The target is the bacterial ribosome maturation factor RimP.

Target sequence: MSLEKDIESFVKSLDLELYEISVARDGDDSIYRVNVLSTQIEDGKKKGVSLDECVHLSRLISPLLDVTPPMSGEYRLEVGTPGIERKVSTLKQFVLSIGERVALTLKSKEKLKGLLLRVEESNIYLDVDAEEVCVEFAQISKAKTYFEW

Starting minibinder sequence: MKKLKFDVKVRKKGDYYEVVISVNGNPVIKFIIYDPKNNRIIEIRLIFVNPKEFEKIVDKALELVKEALKQ

Predicted structure:
Amino acid sequence: MSLEKDIESFVKSLDLELYEISVARDGDDSIYRVNVLSTQIEDGKKKGVSLDECVHLSRLISPLLDVTPPMSGEYRLEVGTPGIERKVSTLKQFVLSIGERVALTLKSKEKLKGLLLRVEESNIYLDVDAEEVCVEFAQISKAKTYFEW
Amino acid sequence: MKKLKFDVKVRKKGDYYEVVISVNGNPVIKFIIYDPKNNRIIEIRLIFVNPKEFEKIVDKALELVKEALKQ
């Protein structure tokens, strides 16, 4: 039973999904970062993560980290979203990013961008200028979400 | 009582606002909203050193976020 599995259980208990757990450095400080997203739909749109949900999740995670420290020494806990423009690296992260705009660089060096429509098995479907384009996950070299205002 | 200096910074970035709450110069809450009328938050970051430090500041920080969004 891993610490990350316990954290994911807490995240799911709030009807959220775990996007990524990572460790970062900010000067001399270590940051244990827990990024979450919602896949729930509200008024036809993907529900955002609220500040109250992040606070609640922090209160669930903190005692677990006191008992099972994720690293030696002092660290800060960060709970939040992965950001509006972020790297997408795994199939799970693509699933969690459905409904967002993504920019892909393929192994062929070809670049595509558009609205992420769905993920079926290992196939990624984008709306590129009103045309549906299918890309196999294994052919993707880099991917990120991007935001248009 | 130890003095906790809360600082609130609000910046307009294009069609959205960035809000940062800091305590003694260290950011503890950062979020971005892009539709103030609907209060749609698109990025949140909540940062603290440990549970005890978090509980000292969280209620006041949440209050300051609510006040910043009333603009």
């Amino acid at each position: 039973m891993s610490l990350e599995k316990d954290i994911e259980s807490f995240v799911k208990s709030l009807d959220l999904e775990l996007y990524e757990i990572s460790v970062a450095r900010d000067g001399d400080d270590s940051i244990y970062r827990v990024n979450v997203l919602s896949t729930q739909i509200e008024d036809g749109k993907k529900k955002g993560v609220s500040l109250d949900e992040c606070v609640h999740l922090s209160r669930l995670i903190s005692p677990l980290l006191d008992v099972t420290p994720p690293m030696s020494g002092e660290y800060r806990l960060e709970v939040g979203t992965p950001g509006i423009e972020r790297k997408v690296s795994t199939l799970k992260q693509f699933v969690l990013s459905i409904g967002e705009r993504v920019a892909l660089t393929l192994k062929s060096k070809e670049k595509l961008k558009g609205l992420l429509l769905r993920v079926e098995e290992s196939n990624i479907y984008l709306d590129v200028d009103a045309e549906e384009v299918c890309v196999e996950f294994a052919q993707i070299s880099k991917a990120k979400t991007y935001f248009e205002w | 009582m130890k003095k906790l200096k809360f600082d609130v910074k609000v910046r307009k970035k294009g069609d959205y606002y960035e809000v940062v709450i800091s305590v003694n110069g260290n950011p503890v809450i950062k979020f971005i909203i892009y539709d103030p009328k609907n209060n749609r938050i698109i990025e949140i970051r909540l940062i603290f050193v440990n549970p005890k430090e978090f509980e000292k500041i969280v209620d006041k920080a949440l209050e300051l976020v609510k006040e910043a969004l009333k603009q």

All structures and changes in binding described here are computed predictions, and none has been checked by experiment.

## Variant 1: I42N

Against the target, the I42N variant is predicted to perform worse than the parent sequence, meaning the best design so far. Binder I42, on strand 4, rests against target I84. Asparagine keeps that contact, but its polar amide is probably a poor partner for a hydrocarbon side chain. The mutation is dropped.

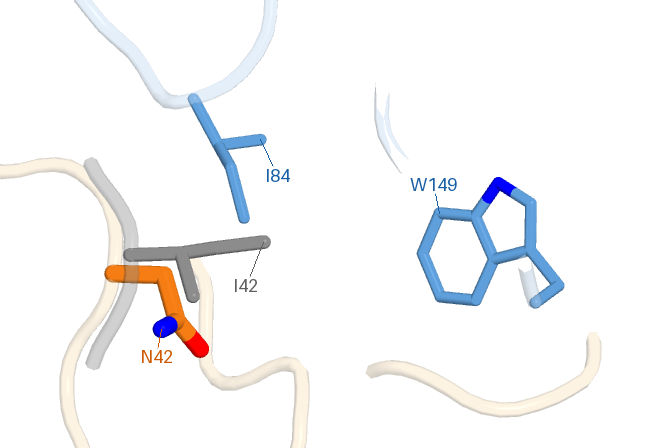
I42N near target I84 and W149, with the old side chain in gray, the new one in orange and target residues in blue. Throughout, dashed lines are the polar contacts of just the one model drawn; a bond that most other predictions lack is treated as absent in the text.

## Variant 2: I47S

The bottom line on I47S is improved predicted binding. On strand 4, isoleucine lies against target R76 and E78. Serine still touches E78 and forms hydrogen bonds with both residues, including a backbone bond to R76. A small hydroxyl group seems to suit this charged patch better than a branched hydrocarbon. I47S joins the parent sequence.

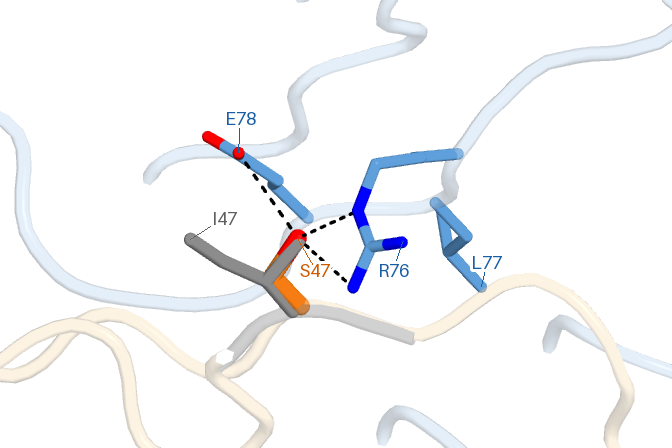
I47S beside target R76, L77 and E78.

## Variant 3: L46I

Set against the parent sequence, the L46I variant shows inferior computed binding. Binder L46, on strand 4, touches target L51, C54 and V55 and pairs its backbone with target V79. Isoleucine keeps all of this, so the local contacts do not explain the result, though branching nearer the backbone may fit less well. Leucine stays.

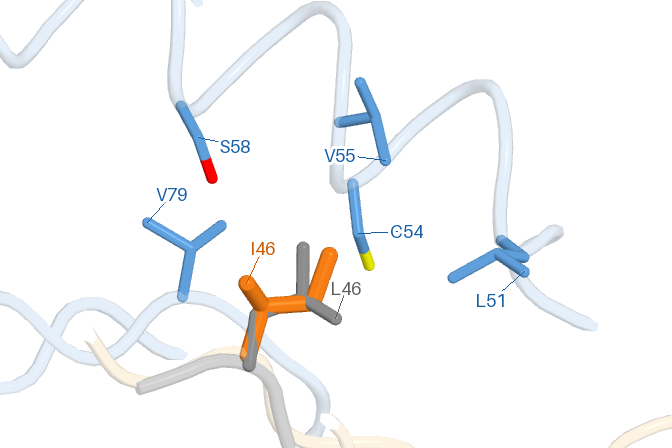
L46I among target L51, C54, V55 and V79.

## Variant 4: D15N

The D15N variant is expected to bind less avidly than the parent sequence. Binder D15 sits in a loop with no lasting target contact, and asparagine only grazes target W149. Elsewhere, binder E55 stops resting against target R59, but no clear cause emerges. Aspartate is retained.

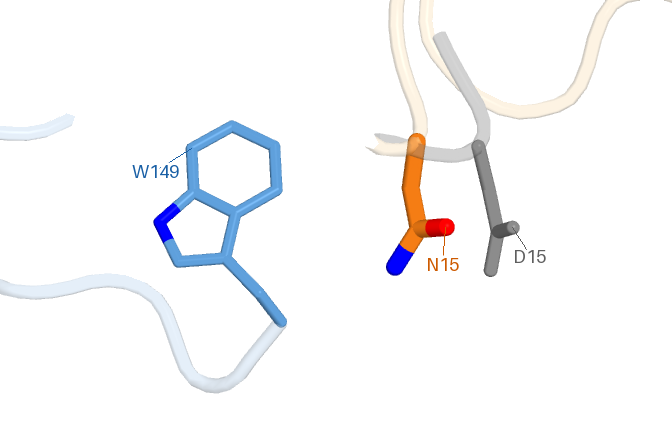
D15N near target W149.

## Variant 5: F48Q

For F48Q, the model gives impaired binding. Binder F48, on strand 4, lies against target S58 and L77 and pairs its backbone with L77. Glutamine keeps both L77 interactions but trades the S58 contact for a hydrogen bond to target S62, while binder V49 and P51 lose contacts. The new bond apparently cannot replace the ring's packing, and F48 stays.

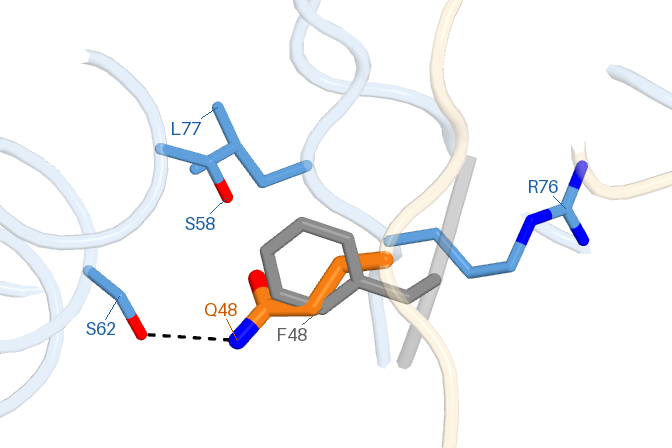
F48Q with target S58, S62, R76 and L77.

## Variant 6: N38R

In the presence of N38R, modelled binding appears diminished. Binder loop residue N38 brushes target K45, whereas arginine finds no stable partner, and binder V49 loses touch with target E74 and R76. Positive charge near a lysine could be unfavorable, but the contacts do not establish this. N38 remains.

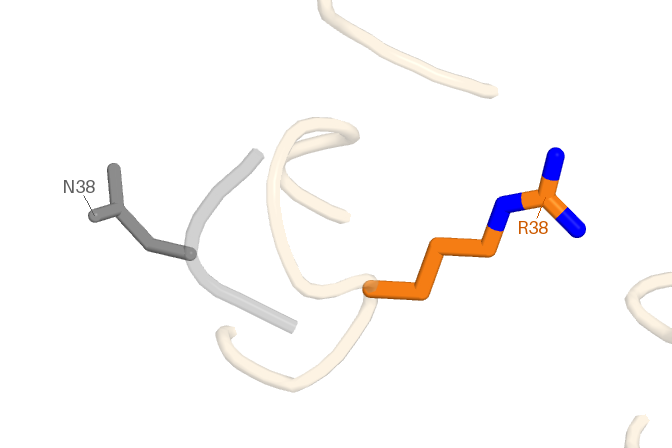
N38R, with the old binder laid onto the new pose and no target residue near enough to draw.

## Variant 7: R40L

The R40L variant is predicted to perform worse against the target than the parent sequence. Binder R40, on strand 4, sits near the like charge of target K45, while leucine makes no persistent contact. Removing a possible repulsion would ordinarily help, so the local contacts leave this result unexplained. Arginine is kept.

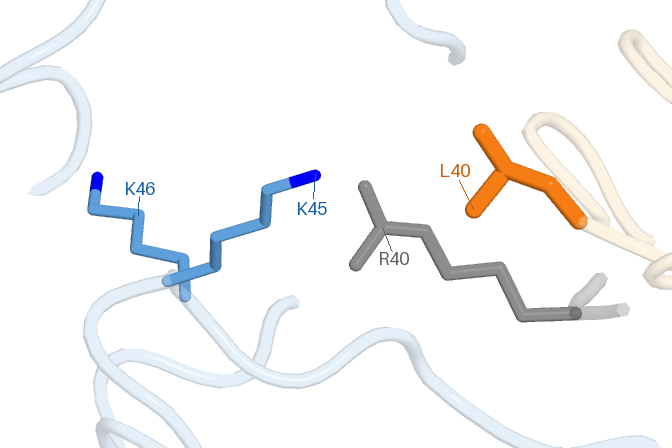
R40L near target K45 and K46.

## Variant 8: I33R

For I33R, the bottom line is improved predicted binding. Neither side chain at this strand 3 position holds a contact with the target. The gains lie elsewhere: binder D15 and D35 now meet target W149, and binder R40 meets target F147. The benefit may therefore be indirect, through a shift in how the binder sits. I33R is carried forward alongside I47S.

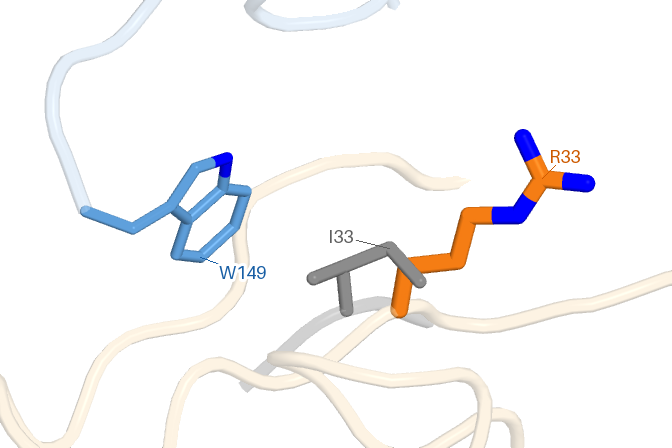
I33R shown with target W149.

## Variant 9: R45W

Compared with the parent sequence, R45W has far inferior computed binding. Binder R45, on strand 4, lies along target R33 and E78 and forms a salt bridge with E78. Tryptophan keeps only the packing against E78, and binder K30 loses its salt bridge to target D26. The rigid ring probably fits poorly where a flexible chain lies easily. R45 stays.

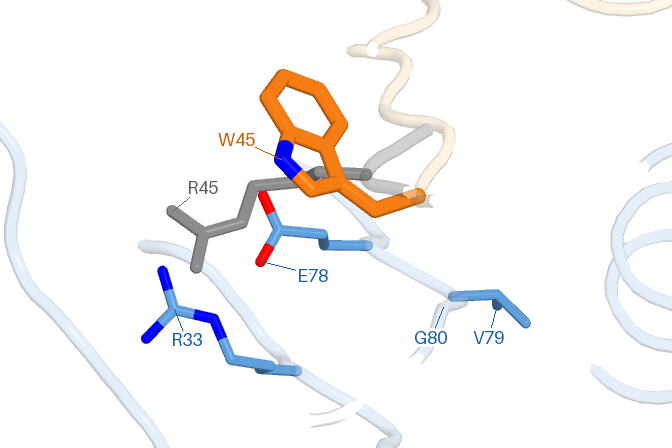
R45W beside target R33, E78, V79 and G80.

## Variant 10: L46E

The L46E variant is expected to bind far less avidly than the parent sequence. It yields no reliable bound structure, so its contacts cannot be read. Leucine faces target L51, C54 and V55, and burying a carboxylate in that nonpolar patch would presumably cost its hydration without offering a countercharge. The mutation is discarded.

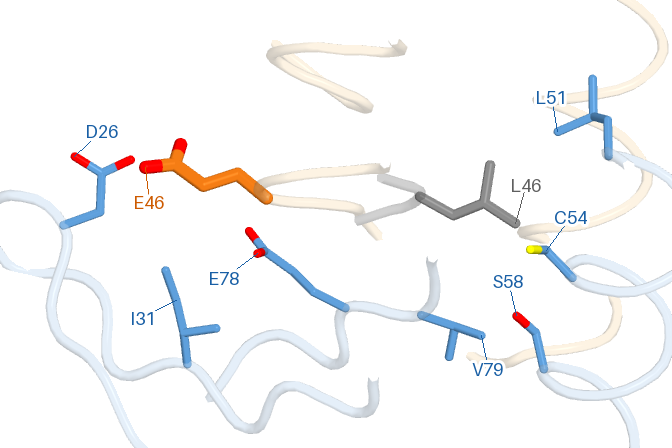
L46E laid onto the earlier design's pose, near target L51, C54, S58 and V79.

## Variant 11: V58D

The model output for V58D is greatly impaired binding. Binder V58, on helix 1, sits against target V55. Aspartate gives up that contact and only skims target R59, while binder S47 loses its backbone hydrogen bond to target R76. A charge here likely disrupts the helix's hydrophobic packing. Valine stays.

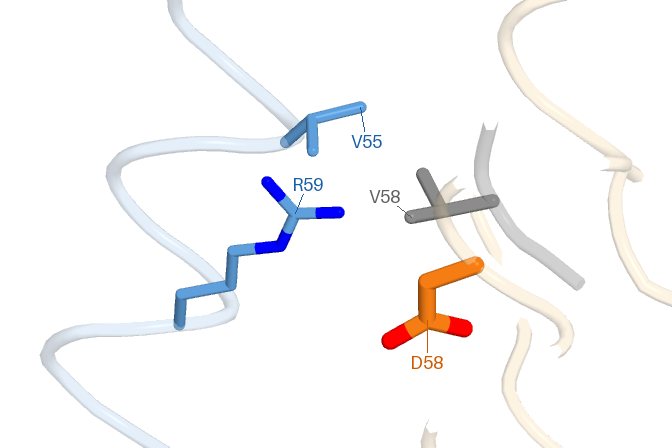
V58D with target V55 and R59.

## Variant 12: F48E

With F48E present, predicted binding appears sharply diminished. Like glutamine, glutamate keeps the interactions with target L77, bonds to target S62 and loses target S58. Binder L46 also parts from target L51. Both polar replacements point to the value of the ring, and charge may add a further penalty. F48 is retained.

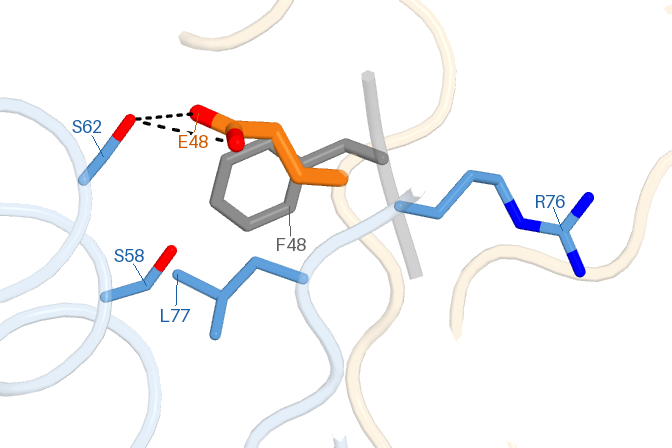
F48E among target S58, S62, R76 and L77.

## Variant 13: L46Y

Against the target, L46Y is predicted to perform far worse than the parent sequence. The variant cannot be placed on the target with confidence. Tyrosine is plausibly too large for the space leucine fills beside target L51, C54 and V55. Together with L46I and L46E, this suggests that both shape and nonpolar character matter. Leucine remains.

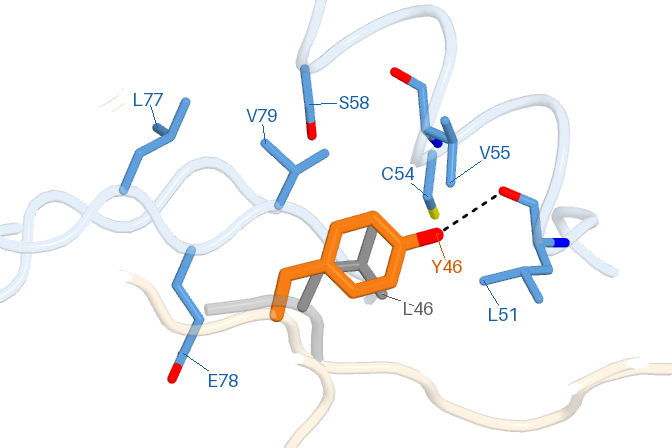
L46Y with target L51, C54, V55, S58 and V79.

## Variant 14: I42V

The bottom line on I42V is essentially unaffected predicted binding. In the current parent sequence, I42 touches target I84 and W149, while the shorter valine reaches only I84. Read alongside I42N, this suggests that staying hydrophobic matters more than the extra carbon. The parent sequence keeps I42.

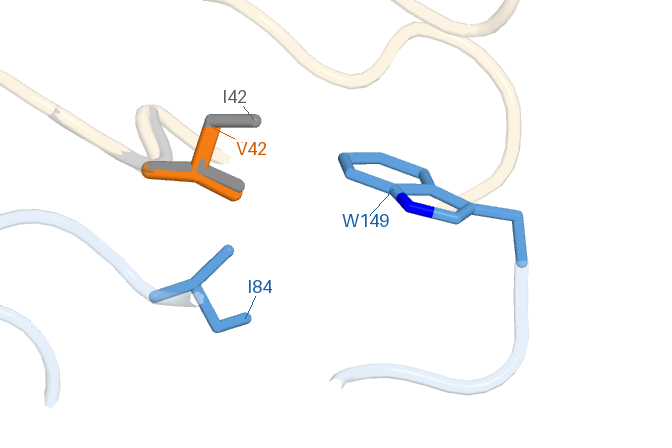
I42V near target I84 and W149.

## Variant 15: S47D

Set against the parent sequence, S47D shows far inferior computed binding. Serine hydrogen-bonds to target R76 and E78, but aspartate gives no trustworthy complex to inspect. Repulsion from E78 and loss of the hydroxyl donor are reasonable guesses at the cause. Serine stays.

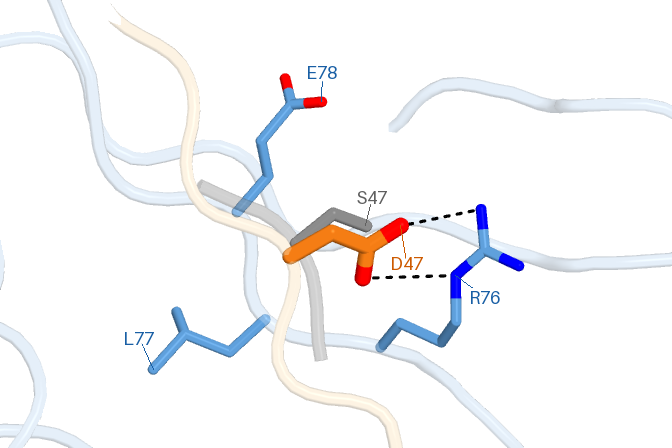
S47D beside target R76, L77 and E78.

## Variant 16: P51A

The P51A variant is expected to bind more avidly than the parent sequence. Binder P51, at the start of helix 1, touches target S62. Alanine keeps that contact, adds target P63 and makes backbone hydrogen bonds to target S62 and D66. Proline has no backbone NH to donate, so restoring one likely explains the gain, even though binder S47 loses its hydrogen bond to target E78. P51A joins I47S and I33R.

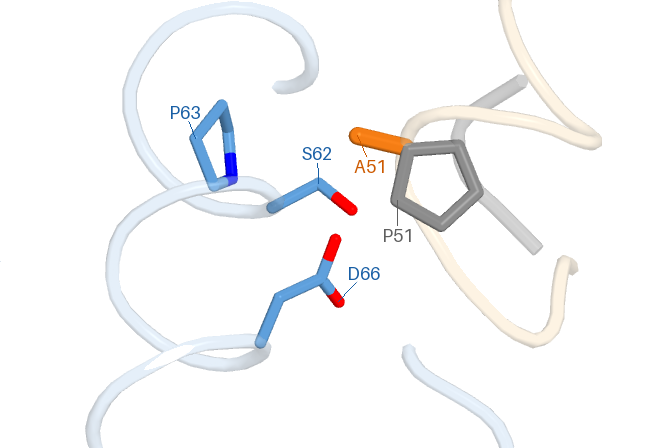
P51A with target S62, P63 and D66.

## Variant 17: S47R

For S47R, the model gives severely impaired binding. Arginine forms salt bridges with target D26 and E78 and touches target I31, but it loses serine's hydrogen bonds to target R76 and approaches the like charge of target R33. Binder K30 also loses its bridge to D26. The new salt bridges seem not to repay what the long side chain displaces. S47 remains.

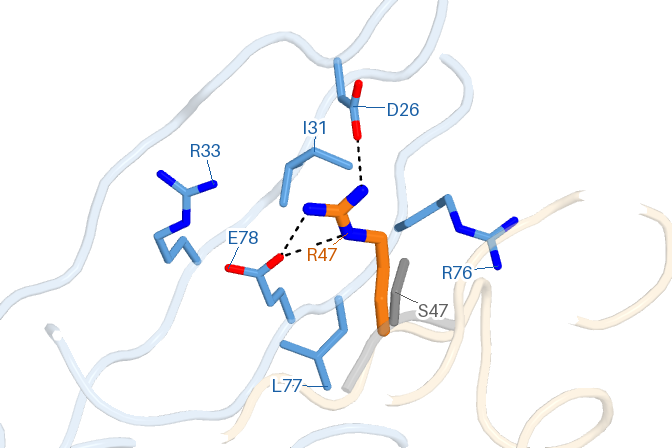
S47R among target D26, I31, R33, R76 and E78.

## Variant 18: R45M

In the presence of R45M, modelled binding appears about unchanged. Methionine lies along target R33, E78, V79 and G80, shedding both the salt bridge to E78 and the like-charge encounter with target R33. Taken with R45W, this suggests that a long, flexible chain matters more here than charge. The parent sequence keeps R45.

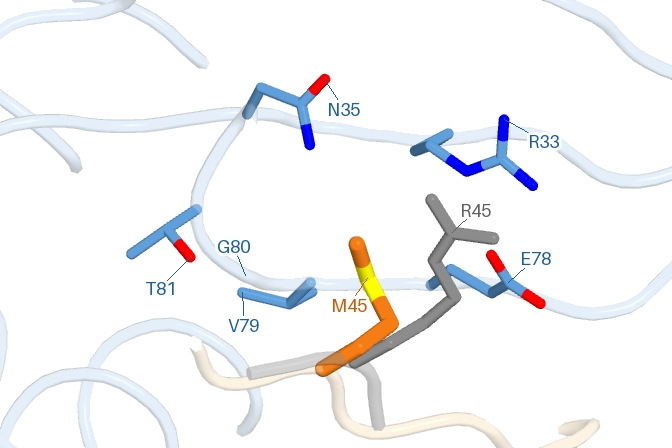
R45M beside target R33, E78, V79 and G80.

## The final design

The best design carries I33R, I47S and P51A. It is predicted to bind far better than the starting design, and its interface is modelled with confidence.

Final sequence: MKKLKFDVKVRKKGDYYEVVISVNGNPVIKFIRYDPKNNRIIEIRLSFVNAKEFEKIVDKALELVKEALKQ

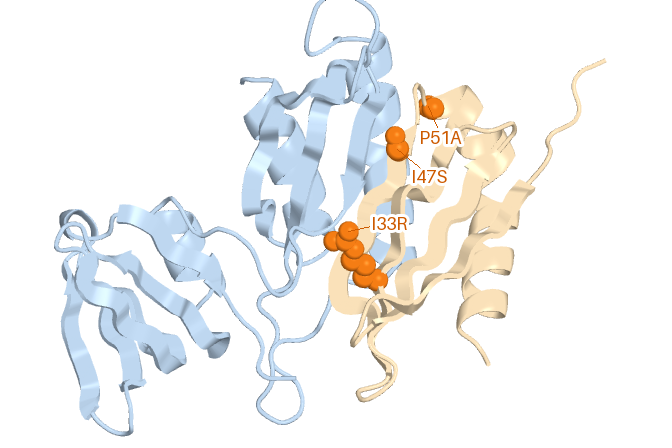
The final complex, with the target in pale blue, the binder in pale orange and the side chains that differ from the start as orange spheres.

## What RimP wants from a binder

The predictions favor a binder strand that pairs backbone to backbone with the target, here binder I44, L46 and F48 with target T81, V79 and L77. Along that strand they favor a hydrophobic residue at 42, a long flexible chain at 45, leucine at 46, a small neutral hydrogen-bonding residue at 47 and phenylalanine at 48.

On the binder helix, they favor alanine over proline at 51, near target S62 and D66, and a nonpolar residue at 58 against target V55. Binder F54, L62 and V65 extend that face over target L51 and V55, though no variant tests them. Arginine at binder position 33 also helps, apparently indirectly.

The predictions most strongly disfavor acidic residues at binder positions 46, 47, 48 and 58, along with tryptophan at 45, tyrosine at 46 and arginine at 47. An added hydrogen bond or salt bridge is best judged against the packing and bonds it replaces.